The target is bacterial ATP synthase subunit delta: MSTLRASNRYAKALLDLARERQALDVIKSNCDSLLSVLKESRDFRVFLKSPVIKPEQKLKTLENVFAAQLDPLMNLFLSLLVKHGREAHLEDVLEKYTSLYLAEKKVVRARVASASILNPEQVNQLLDLLKSPETSDVQLEQVVDENLIGGFVLRVEDRQIDASVSSALSKLEREFDKNLYIADF

The starting nanobody, numbered sequentially along its chain: QVQLVETGGGLVQPGGSLRLSCTASGYILGLFTMNWVRQAPGKGLEWLSGISELIGNIYYVDSVKGRFTISRDNAKNTLYLQMNSLQPDDTAVYFCARTHRPRDIGDPRTYWGQGTQVTVSS

Predicted structure:
């Protein structure tokens, strides 16, 4: 129970760092590779769990084997797990990252309010900004608000994408002018 | 798909040196035990050397100690055998092999390369 909560915190930290560095997808790919290795190599699992291999040897070995195979962020994260004595929980951490990643990529829901109905080019531009290679669906509701003088107001209200909102918001902010308002729900 | 490809064989004079390479694909080489094995004409397989997974403990058969050096480069996913002071009885086809344990080349889970010919003669 307590090890699961610690694994959740490490996975969240990795997700936050990956998002900040715009590396969510590459870290997910690294997670898939490491999970495959953990499934195929009993010796790797035993190595991670060993109480007799000193942390400095574990760090050296992980660097020797994985430095060219993984993104620098993942290699740093592996090093931090060893330094904190959490390397035995690597599988749980990677599985939780995967769950958080999928939740972030799931469904983007948004509402756009504008003074008049948006033309098809504007709608497509909004849809493209909300899409990513791993977005499964984009649901955009249009509302006409005659009280708006010009431009539009975009509201992203889907709680299921709270972790993914940062990436979508950055894309939207880059594509729209001073009339863009985004509510964090 | 696991694949092992040996290179670096050839003809060399007695006393000469040769470096064999084995490039692995389909897996991370440093996570598994790797071996060099040879087969002389008309003879069975002879295990020569191994390097264990992860930490990389190194093993040799007595007859090649001091002459042969096994190494790996995990960045290139490549296993090496440096062979020095070669003699005619070192003439053989040389294979790299992935095993679960050092020297355990009889296990049916062993993956083999195609081999590279080394010939030592005047």

Nothing here is measured in an assay; all structures and effects on binding are a model's predictions.

## Proline at 31

What does proline in place of the binder's Leu31 do to binding strength? Predicted binding strength increases.

In CDR1, leucine rests against target Val37, Phe44 and Val65. Proline keeps both valines, trades Phe44 for Phe66 and adds a backbone hydrogen bond to target Ser41. The pose also shifts: binder Phe32 meets the target, and binder Glu53 escapes the like charge of target Asp43. The benefit may come from this whole rearrangement. This variant becomes the baseline, the best design so far.

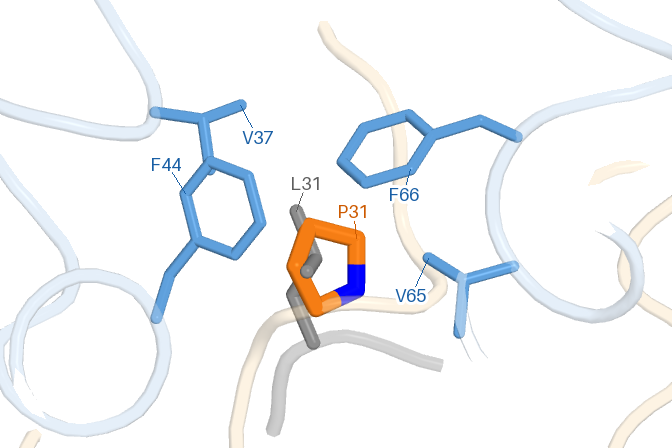
Proline (orange) in place of Leu31 (gray), with target Val37, Phe44, Val65 and Phe66 in blue. In every panel, a dashed line is a polar contact in that particular model; the text follows the consensus of the predictions, so the two can differ.

## Histidine at 33

Could histidine in place of the binder's Thr33 boost affinity? No, it is predicted to reduce binding sharply.

This CDR1 threonine only grazes target Asp43, and with histidine the nanobody cannot be placed reliably. The ring may need more room than the site offers.

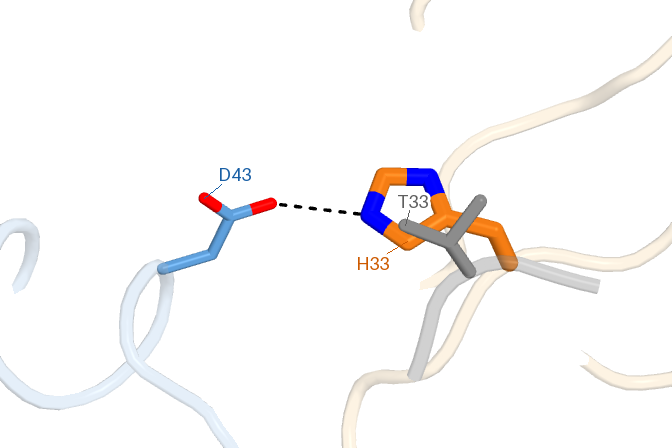
Histidine in place of Thr33, with target Asp43.

## Phenylalanine at 54

Is phenylalanine in place of the binder's Leu54 a gain, a loss or neutral? It is a predicted loss.

From CDR2, leucine touches target Asp43 and Phe44. Phenylalanine keeps these and also reaches Phe47, Thr61 and Val65, so the contacts alone do not explain the result. Perhaps a rigid ring fits awkwardly despite touching more.

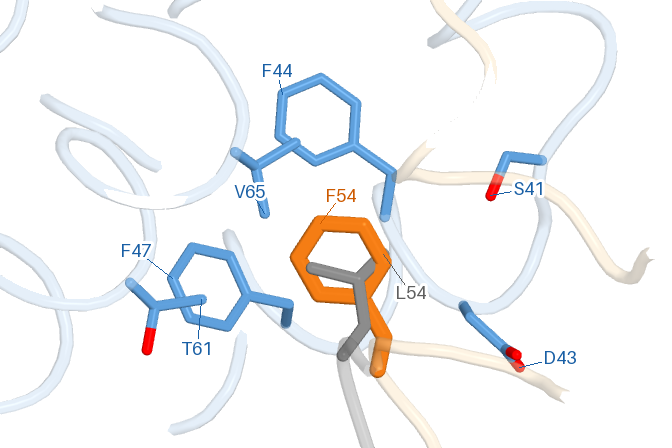
Phenylalanine in place of Leu54, with target Asp43, Phe44, Phe47, Thr61 and Val65.

## Isoleucine at 30

Does isoleucine in place of Gly30 leave the nanobody binding the target better or worse than the baseline? Far worse, by prediction.

Gly30, in CDR1, only brushes target Val65, yet the variant has no dependable binding position. Glycine may allow a loop shape that a branched side chain resists.

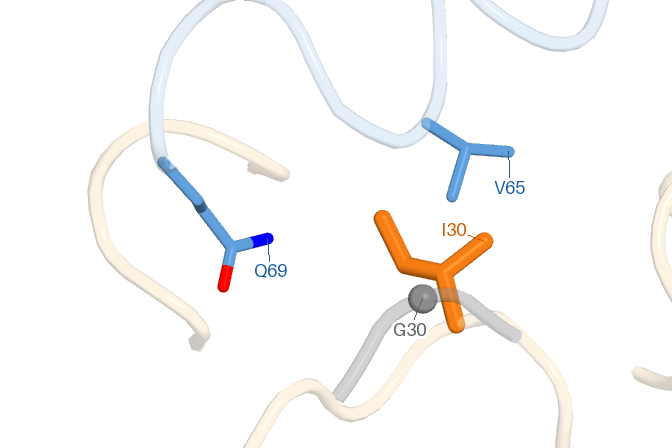
Isoleucine in place of Gly30, with target Val65 and Gln69.

## Valine at 30

Is the variant with valine in place of the binder's Gly30 worse than the baseline? Yes, its computed binding is much worse.

Valine is smaller than isoleucine, but the nanobody's position is again uncertain. Both branch right beside the backbone, which may restrict the loop.

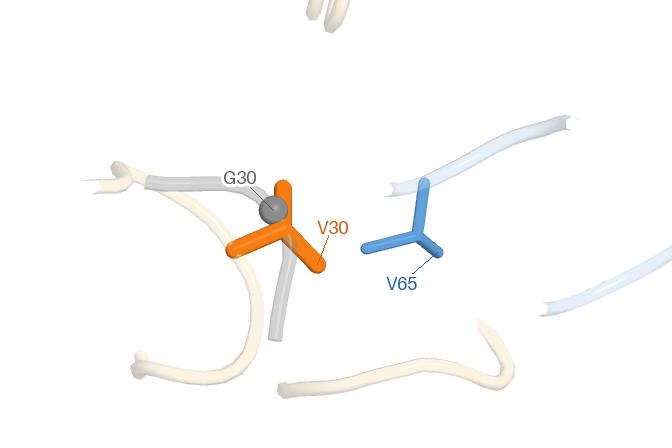
Valine in place of Gly30, with target Val65.

## Lysine at 52

How does lysine in place of the binder's Ser52 affect binding strength? Predicted strength is about unchanged.

The CDR2 serine's hydrogen bond to target Asp43 becomes a salt bridge, and binder Asn74 gains contact with target Val65. The cost of immobilizing lysine and stripping away its water may offset the attraction. Serine stays.

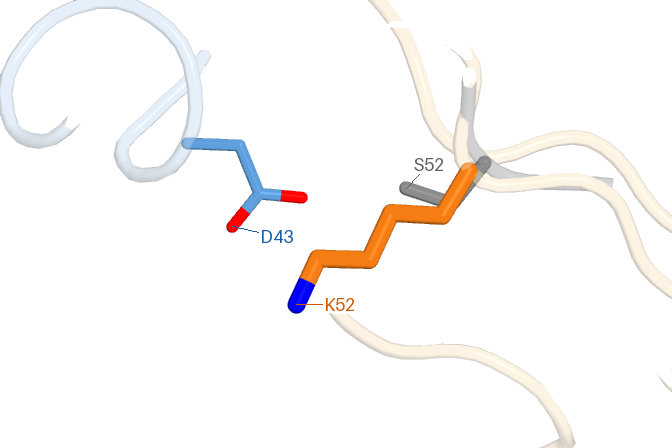
Lysine in place of Ser52, with target Asp43.

## Serine at 28 and tyrosine at 98

Could serine in place of Ile28, with tyrosine in place of Arg98, strengthen the nanobody's hold? No, binding is expected to fall steeply.

In the baseline, Ile28 of CDR1 lies against target Phe66 and Gln69, while Arg98 of CDR3 forms a salt bridge with target Glu40. The variant lacks both the hydrophobic side chain and the positive charge, and finds no convincing placement. Either mutation, or both, could be responsible.

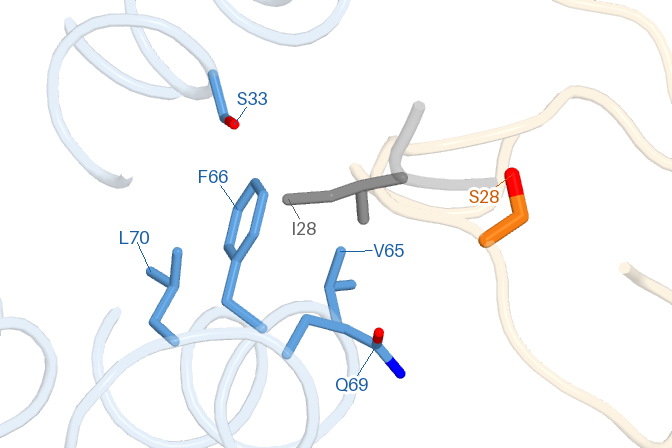
Serine in place of Ile28, with target Ser33, Val65, Phe66, Gln69 and Leu70.

## Tyrosine at 52

Does tyrosine in place of the binder's Ser52 count as a gain, a loss or neutral? It is a large predicted loss.

Serine hydrogen-bonds to target Asp43, whereas tyrosine leaves the complex poorly defined. Since long, flexible lysine is tolerated here, the trouble is plausibly the ring's rigid bulk.

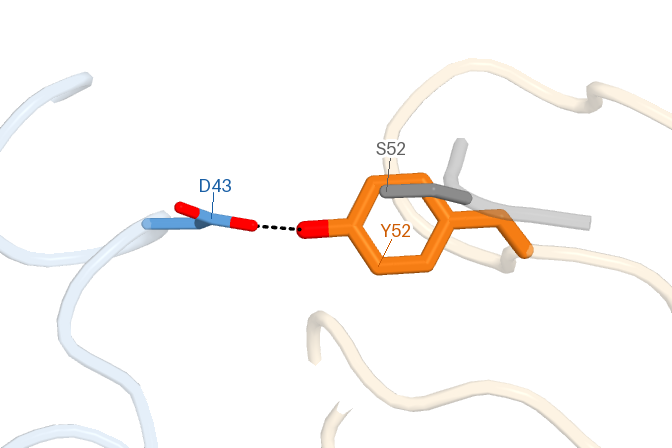
Tyrosine in place of Ser52, with target Asp43.

## Phenylalanine at 30

With phenylalanine in place of its Gly30, does the nanobody bind better or worse than the baseline? Worse, in the model.

Like glycine, phenylalanine scarcely reaches target Val65, so its bulk buys no useful packing. It costs less than isoleucine or valine, suggesting that backbone freedom matters more here than size alone.

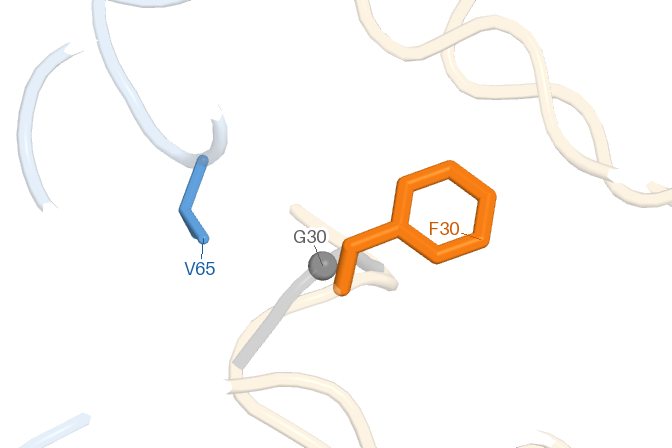
Phenylalanine in place of Gly30, with target Val65.

## Glutamine at 100

Is the variant with glutamine in place of the binder's His100 worse than the baseline? No, it is predicted to bind better.

Histidine in CDR3 only skims target Glu40, while glutamine hydrogen-bonds to that residue's backbone. Binder Thr33 also gains a hydrogen bond to target Asp43. These bonds seem to outweigh a new approach of like charges, binder Arg101 and target Arg42. Gln100 joins the baseline.

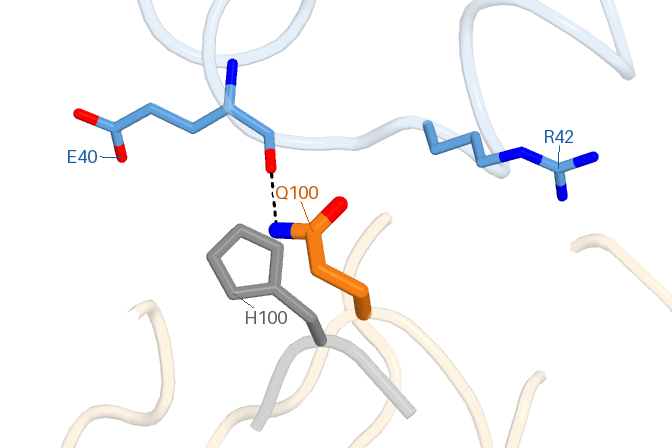
Glutamine in place of His100, with target Glu40 and Arg42.

## Glycine at 53

What is the impact of glycine in place of the binder's Glu53? Modelled binding strength rises.

The CDR2 glutamate hydrogen-bonds to target Asn64 and touches Val65. Glycine gives these up and bonds through its backbone to target Asp43, which loses its bond to binder Ser52. Binder Leu54, Ile55 and Asn74 gain packing against target Thr61, Phe47 and Asn64, respectively. Removing the side chain probably lets the loop settle closer. Gly53 is carried forward.

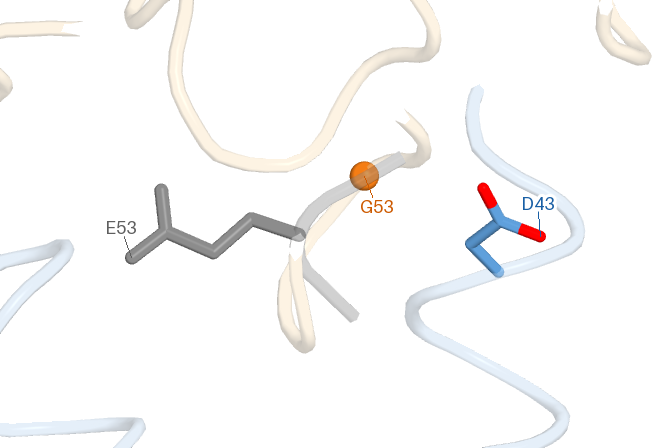
Glycine in place of Glu53, with target Asp43 and the old binder laid onto the new pose.

## Leucine at 30 and asparagine at 31

Could leucine in place of Gly30, with asparagine in place of Pro31, raise the binder's affinity? No, predicted binding drops greatly.

Gly30 hardly contacts the target, but Pro31 sits against target Val37, Val65 and Phe66 and bonds through its backbone to Ser41. No trustworthy arrangement emerges for the variant. Replacing both residues may distort CDR1, though their effects cannot be separated.

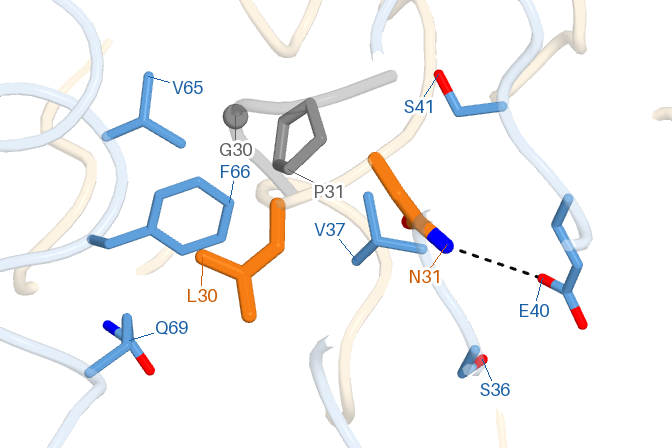
Leucine in place of Gly30 and asparagine in place of Pro31, with target Val37, Ser41, Val65 and Phe66.

## Asparagine at 33 and methionine at 54

Do asparagine in place of Thr33 and methionine in place of Leu54 bring the binder a gain, a loss or neither? Together they bring a predicted gain.

Asparagine preserves threonine's hydrogen bond to target Asp43. Methionine keeps leucine's contacts with target Phe44, Phe47 and Thr61, leaves Asp43, and adds Val65 and Phe66. Its flexible chain may follow this hydrophobic surface better than leucine or phenylalanine, but neither mutation is tested alone. Both enter the baseline.

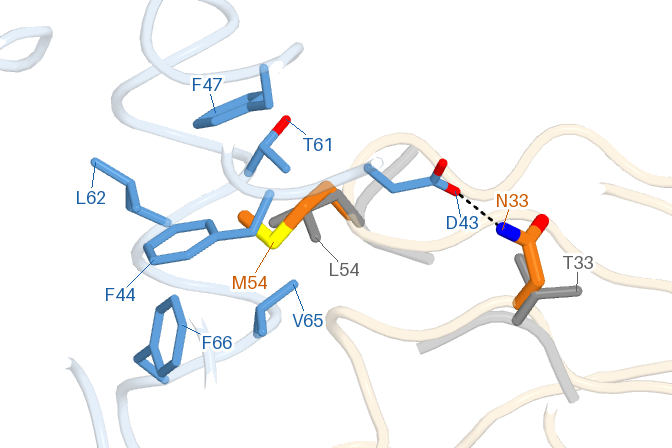
Asparagine in place of Thr33 and methionine in place of Leu54, with target Asp43, Phe44, Phe47, Thr61, Val65 and Phe66.

## Threonine at 55

Does threonine in place of Ile55 leave the nanobody holding the target more or less tightly than the baseline does? Less tightly, according to the prediction.

Isoleucine in CDR2 leans on target Phe47 and Ile53, while the smaller, more polar threonine holds no lasting contact. Despite some new packing elsewhere, binder Gly53 also loses its bond to target Asp43. Isoleucine may therefore help anchor the loop.

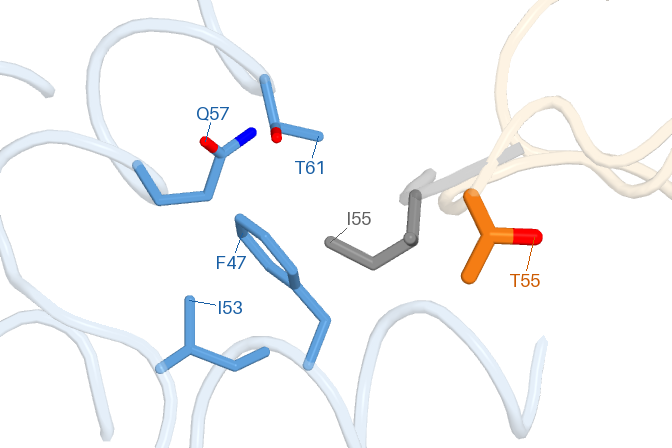
Threonine in place of Ile55, with target Phe47, Ile53, Gln57 and Thr61.

## Histidine at 32

Is the variant with histidine in place of the binder's Phe32 worse than the baseline? Yes, its expected binding is far weaker.

From CDR1, either ring touches target Glu40 and Ser41, but the more polar histidine loses Val37. The bond from binder Gly53 to target Asp43 also disappears, as does the packing of binder Asn74 on target Asn64. The hydrophobic contact may help seat the wider interface.

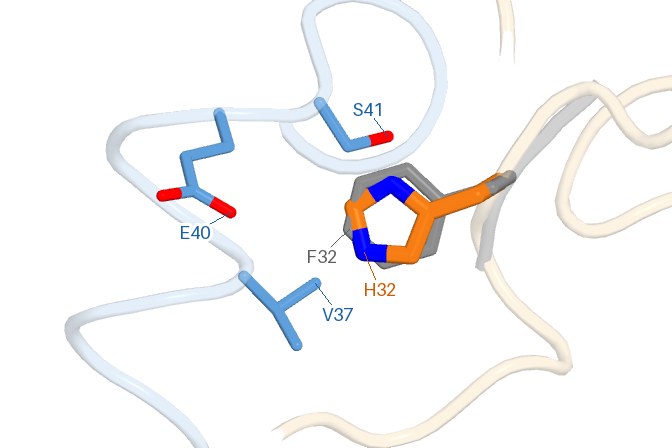
Histidine in place of Phe32, with target Val37, Glu40 and Ser41.

## Valine at 53

What happens to binding with valine in place of the binder's Gly53? Its computed strength decreases sharply.

Valine presses a nonpolar side chain against target Asp43, where glycine offers a backbone hydrogen bond. Binder Met54 loses target Phe66, and binder Ile55 loses target Phe47, as though the added bulk props the loop away. Glycine stays.

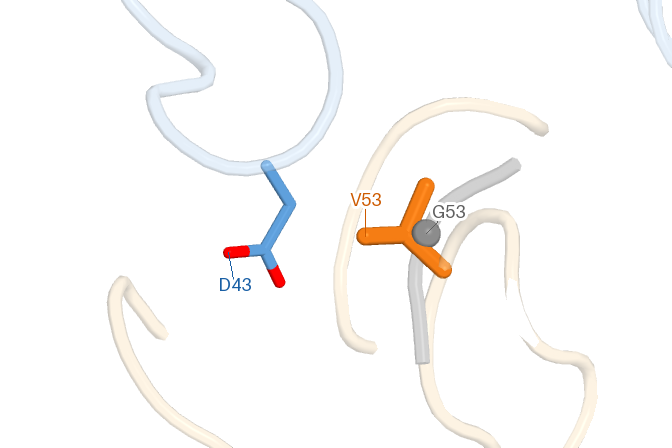
Valine in place of Gly53, with target Asp43.

## What the target wants

The best design carries Pro31, Asn33, Gly53, Met54 and Gln100. It is predicted to bind far better than the start, with a confidently modelled interface.

Its sequence is: QVQLVETGGGLVQPGGSLRLSCTASGYILGPFNMNWVRQAPGKGLEWLSGISGMIGNIYYVDSVKGRFTISRDNAKNTLYLQMNSLQPDDTAVYFCARTQRPRDIGDPRTYWGQGTQVTVSS

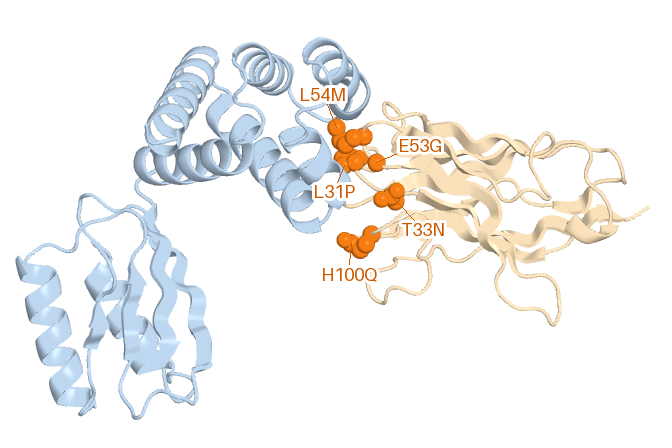
The final complex, with the target pale blue, the binder pale orange and side chains that differ from the start as orange spheres.

The predictions favor hydrophobic packing from CDR1 and CDR2 across a largely helical site. Binder Ile28, Pro31 and Phe32 together cover target Val37, Val65 and Phe66. Flexible Met54 spans target Phe44, Phe47, Thr61, Val65 and Phe66, while binder Ile55 reaches target Phe47 and Ile53.

Around this core they favor polar partners: binder Asn33 and the Gly53 backbone for target Asp43, positively charged Arg98 for target Glu40, and framework Asn74 for target Asn64 and Gln69. Glutamine is preferred to histidine at binder position 100, although its hydrogen bond is not among the final design's contacts.

In the binder, the predictions favor keeping glycine at 30 and 53, and avoiding rings at 33, 52 and 54 and more polar replacements at 32 and 55.